# Substitutions in an antibody Fv modelled against a Fusobacterium Smr domain

The target is the Smr domain from Fusobacterium: MYNEIDLHHMNFDDALKVFIRKYNLLYKQGHRKEIMVIHGYGSKFLDSKPVIRTKIRAYFLRNKECVKMRLDMNPGITYVMPLKPLPIPRKNKR

Starting Fv, with heavy (HC) and light (LC) chains each numbered sequentially: VH: QVQLVQSGGGVVQPGRSLKLSCLASGYKLREHNMNWVKQRPGRGLEWIGRIIVEVGTKHYNQDFKDRFTISRDKSKNTLYLQMNSLRPEDTAVYYCARESHRGFIDWGQGTLVTVSS VL: DIQMTQSPSTLSASVGDRVTITCKASENIYNALSWYQQKPGKAPKLLIYGASNLQTGVPSRFSGSGSGTDFTLTISSLQPDDFATYYCGQGGSIPNTFGQGTKVEVK

A model of the two together, with the target as the first chain:
Amino acid sequence: MYNEIDLHHMNFDDALKVFIRKYNLLYKQGHRKEIMVIHGYGSKFLDSKPVIRTKIRAYFLRNKECVKMRLDMNPGITYVMPLKPLPIPRKNKR
Amino acid sequence: QVQLVQSGGGVVQPGRSLKLSCLASGYKLREHNMNWVKQRPGRGLEWIGRIIVEVGTKHYNQDFKDRFTISRDKSKNTLYLQMNSLRPEDTAVYYCARESHRGFIDWGQGTLVTVSS
Amino acid sequence: DIQMTQSPSTLSASVGDRVTITCKASENIYNALSWYQQKPGKAPKLLIYGASNLQTGVPSRFSGSGSGTDFTLTISSLQPDDFATYYCGQGGSIPNTFGQGTKVEVK
Repeated sequence: MYNEIDLHHMNFDDALKVFIRKYNLLYKQGHRKEIMVIHGYGSKFLDSKPVIRTKIRAYFLRNKECVKMRLDMNPGITYVMPLKPLPIPRKNKR
Repeated sequence: QVQLVQSGGGVVQPGRSLKLSCLASGYKLREHNMNWVKQRPGRGLEWIGRIIVEVGTKHYNQDFKDRFTISRDKSKNTLYLQMNSLRPEDTAVYYCARESHRGFIDWGQGTLVTVSS
Repeated sequence: DIQMTQSPSTLSASVGDRVTITCKASENIYNALSWYQQKPGKAPKLLIYGASNLQTGVPSRFSGSGSGTDFTLTISSLQPDDFATYYCGQGGSIPNTFGQGTKVEVK
């Protein structure tokens, strides 16, 4: 029913890289159903509870043209509806 | 479908090193976090560590961090465990496991390592 | 480290029995608990994830419940294939930790 993108145990920088790659691959393959994004709610190792959850959800809100976010009761999960491919960040050294 | 085929075990003397392999088929290794788990004879399961294969980040149980190293070769679809300074208490079956948010969804068949003088 | 304590360590049961195994975490792990089955000479097999969700291909006689620190695995009507050792495991905190196991054996 849902496509899944599993980001658990990743820091935000790693999680974002992995998310964009998997999201765009699913989109290219024609997948248009909601994607279950598994990001966790934090742990002692992965920083405080809100860090990756807050940052990944803020990223979705900044990219409303590409993804439409839907919250889940499970704080470690966010759903996104794919609307368009996501831009690939450029590695720019200054 | 998904298979994890392990190799590299055996009998070694204390203080020696051994490198275990875990060959994945049915999926690309970079798609999941990969783990190693130890099980001493007649005992429970003990987590050694994981690698986030796509990016190379590793997490270790502190009990193993100084002596054991997890690595991978994405082109060979293979996970490795380098075990150094082996001790008799390292005698165990070692499992590789594919991880998702559900836990360890696929396991290798296990590799026996025996450390004895 | 989060300690996982299973109860009982050994359980004798007959085919058809309702079997209940408990797992207690030393800290709140929310629903980040999985149950595994292991038979002698075999690798563990995932049964339950997220405390209560049945893994694909696992018979519906298996169920899980609980959240926070107290969790239960139930086998509603034990079958011959269910004699095995069962482990709970948490993945919410590093290091990942497992219960010591519960052996379910023939009465």

Every structure and every effect on binding described here comes from computation, not from experiment.

## Step 1: HC H101Y

With HC H101Y in CDR-H3, the modelled interface improved. The histidine had made a backbone hydrogen bond to target D6 and packed against I38, both strand residues. Tyrosine kept these contacts and also packed against D6. The larger ring probably covered more of the strand surface without disturbing the main chain. This variant became the reference.

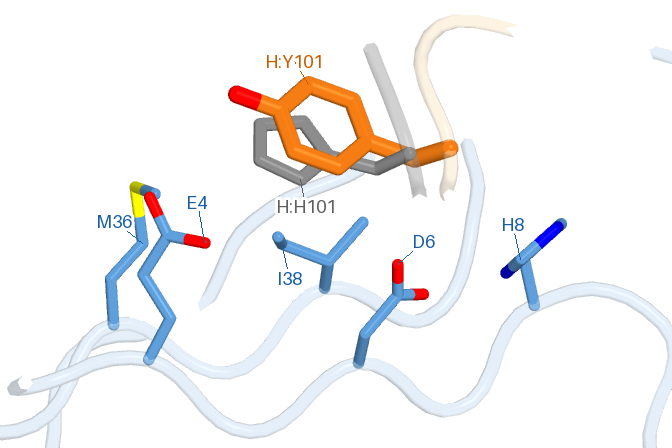
HC H101Y beside target E4, D6, H8, M36 and I38, with the old side chain in gray, the new one in orange and target residues in blue. Throughout, dashed lines are the polar contacts of just the one model drawn; only those that persist from model to model count as bonds in the text.

## Step 2: HC T57I, HC Y101L and LC Y30S

Combining HC T57I, HC Y101L and LC Y30S caused a large predicted loss. In the reference, HC T57 hydrogen-bonded to target D14, HC Y101 lay against D6 and I38, and LC Y30 packed on K44. The substitutions removed a hydroxyl and two aromatic rings from separate parts of the interface. The variant could not be placed reliably on the target, and the loss could not be assigned to any one change. None was kept.

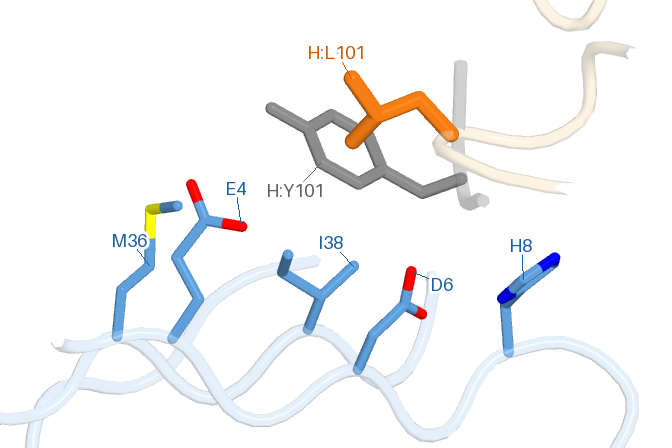
HC Y101L near target D6, H8 and I38, with the variant superimposed on the reference pose.

## Step 3: HC V55L

HC V55L, in CDR-H2, ranked far lower than the reference. Valine had packed against D14 on the target helix, whereas the leucine variant had no dependable binding pose. Both side chains are hydrophobic, so shape is the likelier explanation: leucine reaches further and branches one carbon later, which may not suit a position so close to the helix. Valine stayed.

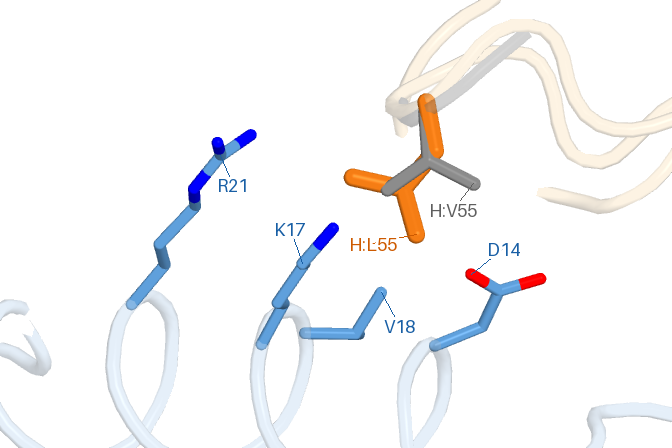
HC V55L and target D14, K17, V18 and R21.

## Step 4: LC G92R

LC G92R, in CDR-L3, brought a predicted gain. Glycine had only grazed target L46, while arginine formed a hydrogen bond to the backbone of G42 in a target loop. A long side chain ending in hydrogen-bond donors is well suited to reaching an exposed main chain, and this new bond plausibly accounted for the gain. R92 was carried forward.

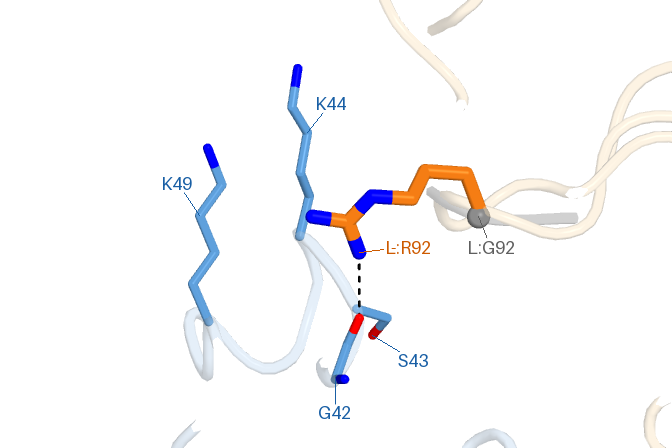
LC G92R with target G42, S43, K44 and K49.

## Step 5: HC Y101L

When HC Y101L was made alone, predicted binding was sharply reduced. Tyrosine had been packing against target D6, H8 and I38, besides making its backbone bond to D6. With leucine, the model no longer settled on a convincing complex. Hydrophobicity alone was evidently insufficient, and the flat ring shared by histidine and tyrosine may be what this partly polar surface needs. This substitution could have been enough to explain step 2, though that does not clear the other two. The reference kept Y101.

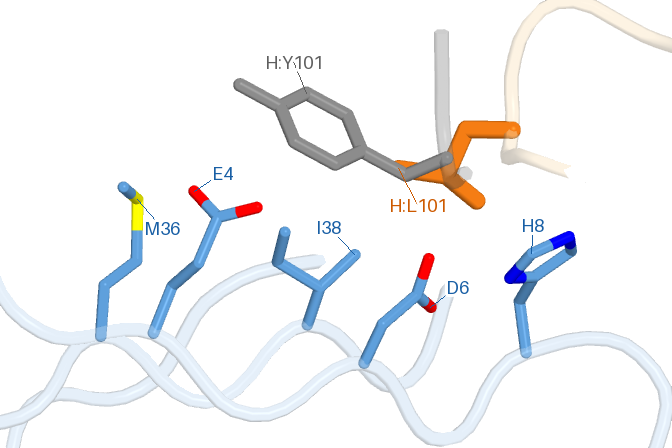
HC Y101L among target E4, D6, H8, M36 and I38.

## Step 6: HC I52L, HC T57V and HC E99W

The triple substitution HC I52L, T57V and E99W scored far below the reference. HC I52 had packed on target M10, T57 had bonded to D14, and E99 had bonded to H9. No trustworthy pose remained for comparison. Valine resembles threonine in shape but lacks its hydroxyl, tryptophan puts a bulky ring where a carboxylate had been, and leucine moves the branch point of isoleucine. Any of these could have contributed, and all were discarded.

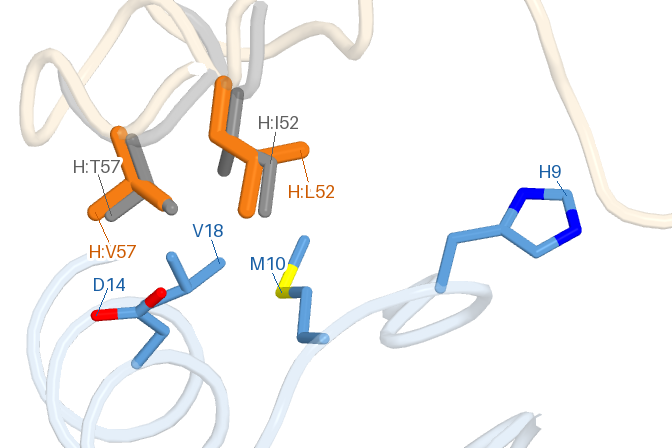
HC I52L and T57V near target H9, M10, D14 and V18, with the variant overlaid on the reference pose.

## Step 7: HC T57M

The modelled interface deteriorated badly with HC T57M. The hydrogen bond from this CDR-H2 threonine to target D14 has no good equivalent in methionine, and the variant's position on the target became uncertain. The isoleucine and valine tried earlier also lacked the hydroxyl, although both came with other substitutions. The simplest inference is that D14 needs a small hydrogen-bond donor here. Threonine was retained.

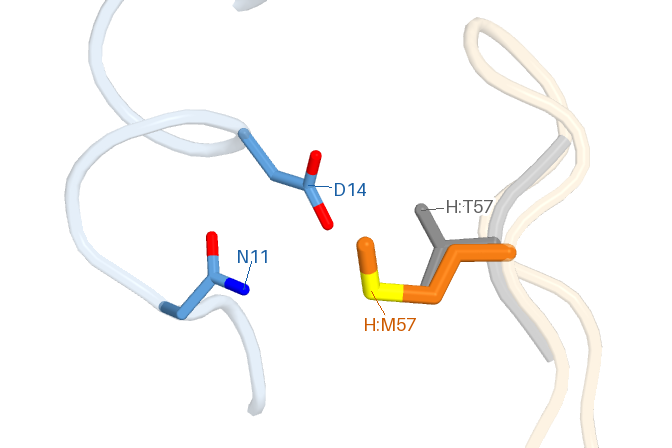
HC T57M beside target N11 and D14, with the variant placed on the reference pose.

## Step 8: HC N33P

HC N33P, in CDR-H1, ranked higher than the reference. Asparagine had hydrogen-bonded to the backbone of target H8, and proline made no persistent target contact at all. The new interactions appeared elsewhere: HC R50 bonded to the backbone of H9, HC E99 switched its hydrogen bond from H9 to H8, and HC Y101 gained one to E4. Proline may have stiffened its loop or left its neighbours room to rearrange, so the benefit appeared to be indirect. The P33 variant became the reference.

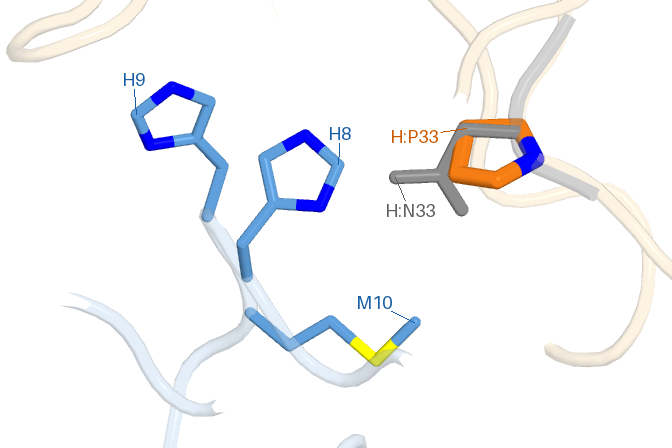
HC N33P next to target H8, H9 and M10.

## Step 9: HC Y101T

A large predicted loss followed HC Y101T. Tyrosine now packed across target E4, D6, H8 and I38, with a hydrogen bond to E4 and its backbone bond to D6. The threonine variant gave no reliable pose. Threonine has a hydroxyl but is too short to span that surface. Together with the leucine result, this pointed to the aromatic ring as the important feature, and Y101 stayed.

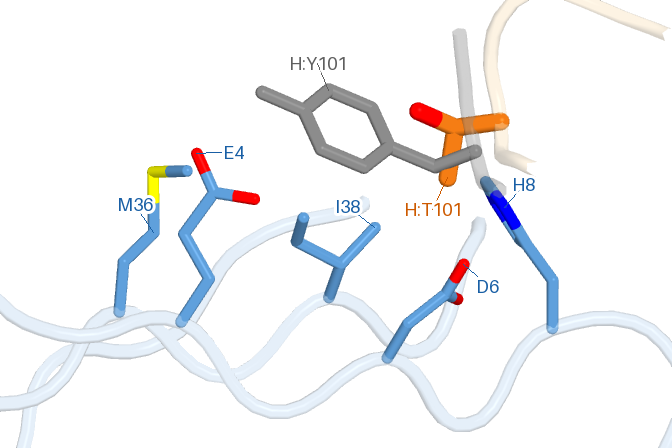
HC Y101T with target E4, D6, H8, M36 and I38.

## Step 10: HC S100T

Predicted binding was essentially unchanged by HC S100T. In the reference, this CDR-H3 serine only brushed target D6 and H8, and threonine made a similarly faint contact with D6. The extra methyl group seemed to be tolerated without finding anything useful to pack against. Serine was kept.

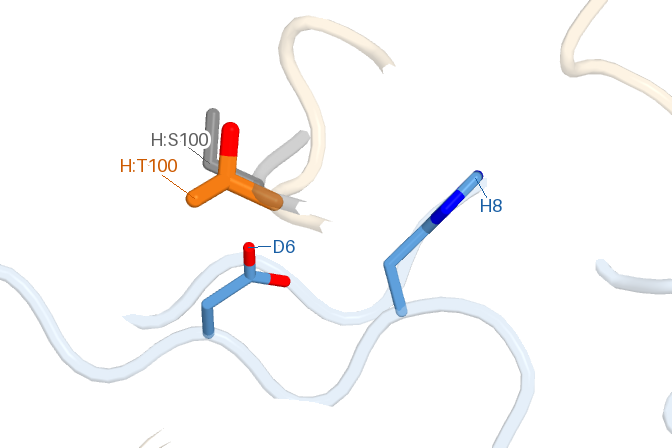
HC S100T near target D6 and H8.

## Step 11: HC H59F

HC H59F, in CDR-H2, scored well below the reference, a large loss. Histidine had been in marginal contact with target H9, and phenylalanine packed on F45, which in isolation looks attractive. However, HC R50 lost its bond to the H9 backbone, and HC E99 lost both its bond and its packing with H8. In exchange, E99 bonded to H9 and the HC S100 backbone to H8. The new ring may have unsettled this polar network, though the exchange of contacts does not fully explain so large a drop. H59 remained.

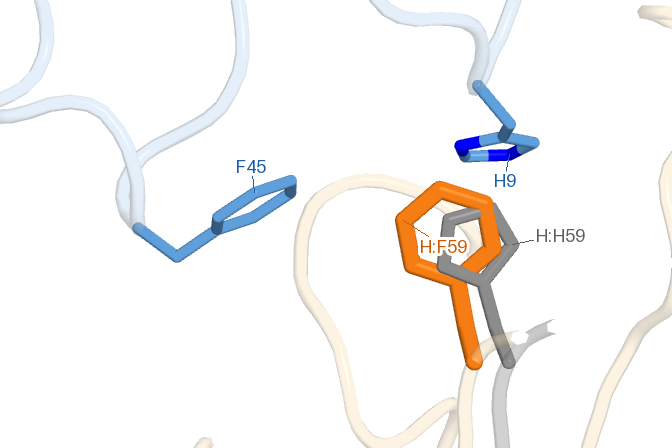
HC H59F with target H9 and F45.

## Step 12: HC E31W

Predicted binding was improved by HC E31W in CDR-H1. Glutamate had made only a glancing contact with target K22, whereas tryptophan packed against V18, R21, K22 and L25 along the helix. Although this face is basic, the aliphatic stems of arginine and lysine combine with valine and leucine to offer a good surface for an indole ring. A close approach of like charges, HC R30 and target R21, also disappeared. These changes apparently outweighed the loss of the contacts between HC Y101 and E4, and W31 joined the reference.

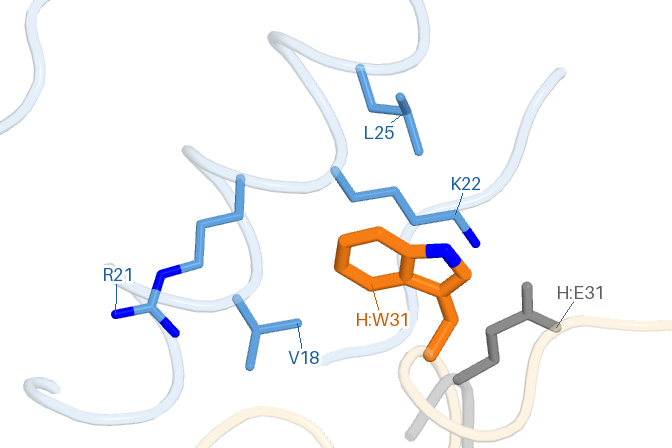
HC E31W against target V18, R21, K22 and L25.

## Step 13: HC R50A

With HC R50A, the modelled interface deteriorated severely. The CDR-H2 arginine had hydrogen-bonded to the backbone of target H9. Alanine had no lasting contact with the target, and the binding pose shifted. That movement suggests that the long arginine side chain helped hold the Fv in register on the H8–H9 loop. The substitution was dropped.

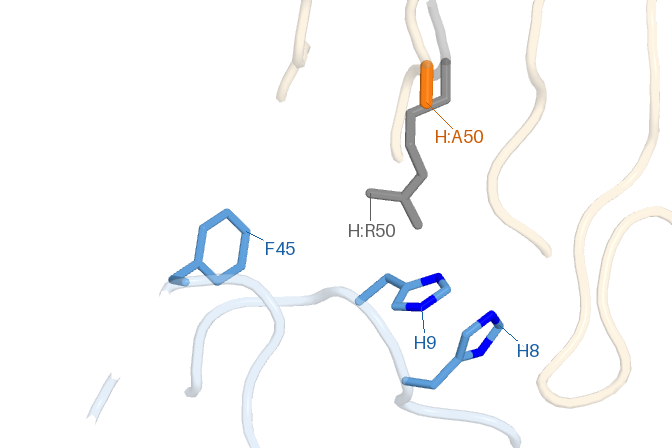
HC R50A near target H8, H9 and F45.

## Step 14: LC N96T

LC N96T, in CDR-L3, ranked about level with the reference. Neither asparagine nor threonine was in steady contact with the target, so exchanging one small polar residue for another had little to act on. It was not adopted at this step.

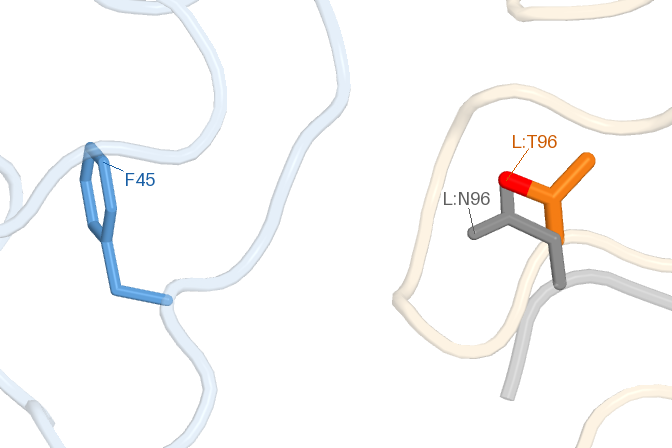
LC N96T and target F45.

## Step 15: LC N96P

LC N96P gave neither a clear predicted gain nor a loss. Proline, like asparagine, formed no stable target contact. Its tolerance suggests that the loop could accept a constrained backbone here and did not depend on the asparagine amide. The reference stayed as it was.

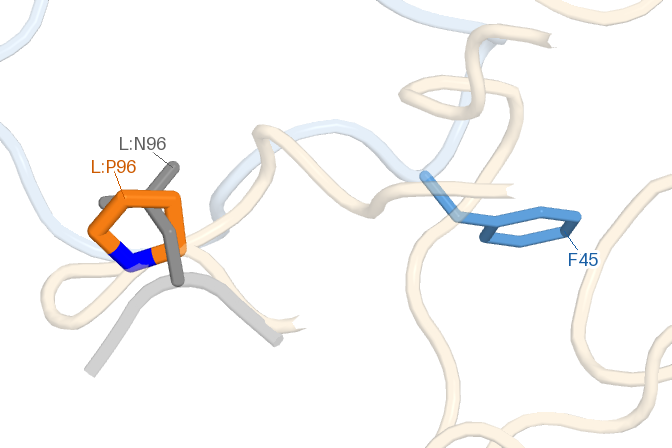
LC N96P and target F45.

## Step 16: HC R102K, LC Y30N and LC N96T

Together, HC R102K, LC Y30N and LC N96T left predicted binding about the same. In CDR-L1, Y30 had touched target Y41 only lightly, and asparagine replaced that contact with a hydrogen bond to Y41. HC 102, in CDR-H3, and LC 96 made no steady target contact before or after. The new bond may simply have offset the loss of the ring, but the combination did not separate the individual effects. The set was not carried forward.

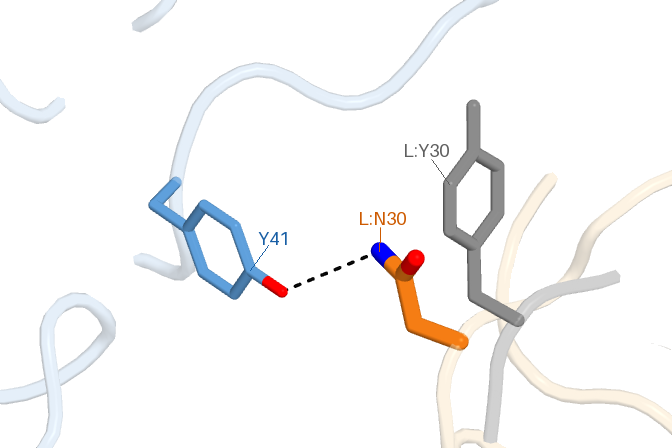
LC Y30N beside target Y41.

## Step 17: HC L29F, HC R102K and LC N96T

The combination of HC L29F, HC R102K and LC N96T scored above the reference and replaced it. None of these positions contacted the target consistently, with either the old or the new residue, so the contacts do not explain the gain. Phenylalanine at HC 29 might support CDR-H1 from within, and it was the only substitution not tried before. It was never tested alone, however, so the gain belongs to the set.

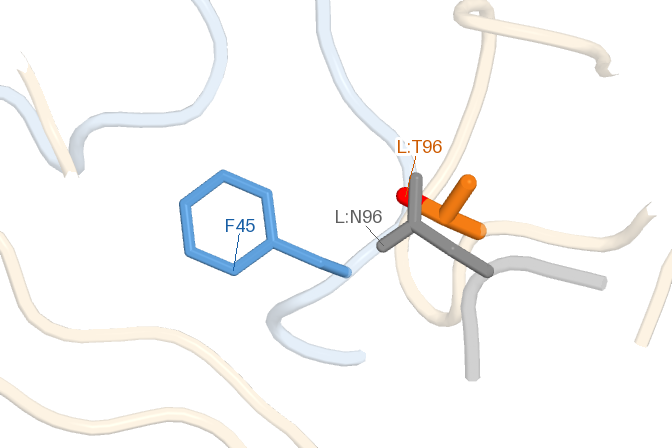
LC N96T, one of this step's substitutions, with target F45.

## The final design

The step 17 variant was the best overall. It carried HC L29F, E31W, N33P, H101Y and R102K with LC G92R and N96T, ranked far higher than the starting Fv, and had a confidently predicted interface.

Its sequence: VH: QVQLVQSGGGVVQPGRSLKLSCLASGYKFRWHPMNWVKQRPGRGLEWIGRIIVEVGTKHYNQDFKDRFTISRDKSKNTLYLQMNSLRPEDTAVYYCARESYKGFIDWGQGTLVTVSS VL: DIQMTQSPSTLSASVGDRVTITCKASENIYNALSWYQQKPGKAPKLLIYGASNLQTGVPSRFSGSGSGTDFTLTISSLQPDDFATYYCGQGRSIPTTFGQGTKVEVK

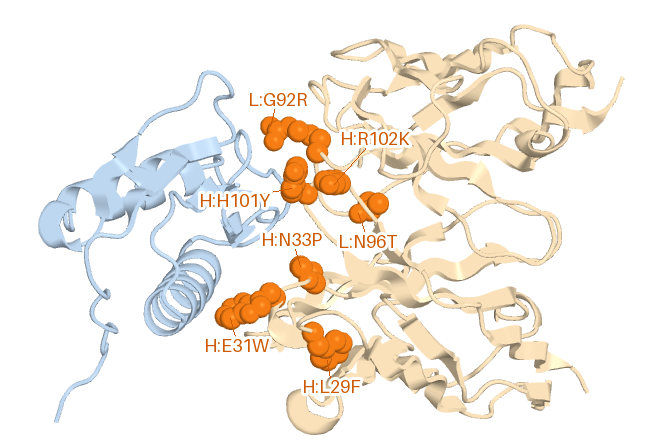
The final complex, with the target in pale blue, the Fv in pale orange and side chains that differ from the start as orange spheres.

## What this target wants from a binder

Along the target helix, the predictions favor a broad aromatic at HC 31, covering V18, R21, K22 and L25. Near D14 they favor compact residues: valine at HC 55 for packing and threonine at HC 57 for a hydrogen bond. HC E54 added a salt bridge to R21 and HC I52 packed on M10, though neither was varied alone. On the strands, they favor an aromatic ring at HC 101 over D6 and I38, with tyrosine ahead of histidine.

At the H8–H9 loop, the models favor a polar network, with HC R50 bonded to the H9 backbone, HC E99 to H8, and the main chains of HC S100 and LC G91 also contributing. Proline at HC 33 seemed to help indirectly. At the Y41–F45 loop, they favor a long donor at LC 92 reaching the G42 backbone. Around it, LC E27 paired with K44, LC Y30 packed on Y41, and LC I94 and HC H59 lay against F45.

The predictions argue against losing the ring at HC 101, truncating HC R50, putting longer hydrophobic residues at HC 55 or 57, or replacing HC H59 with phenylalanine. HC 100 and LC 96 tolerated the substitutions tried, but those alone offered no predicted gain.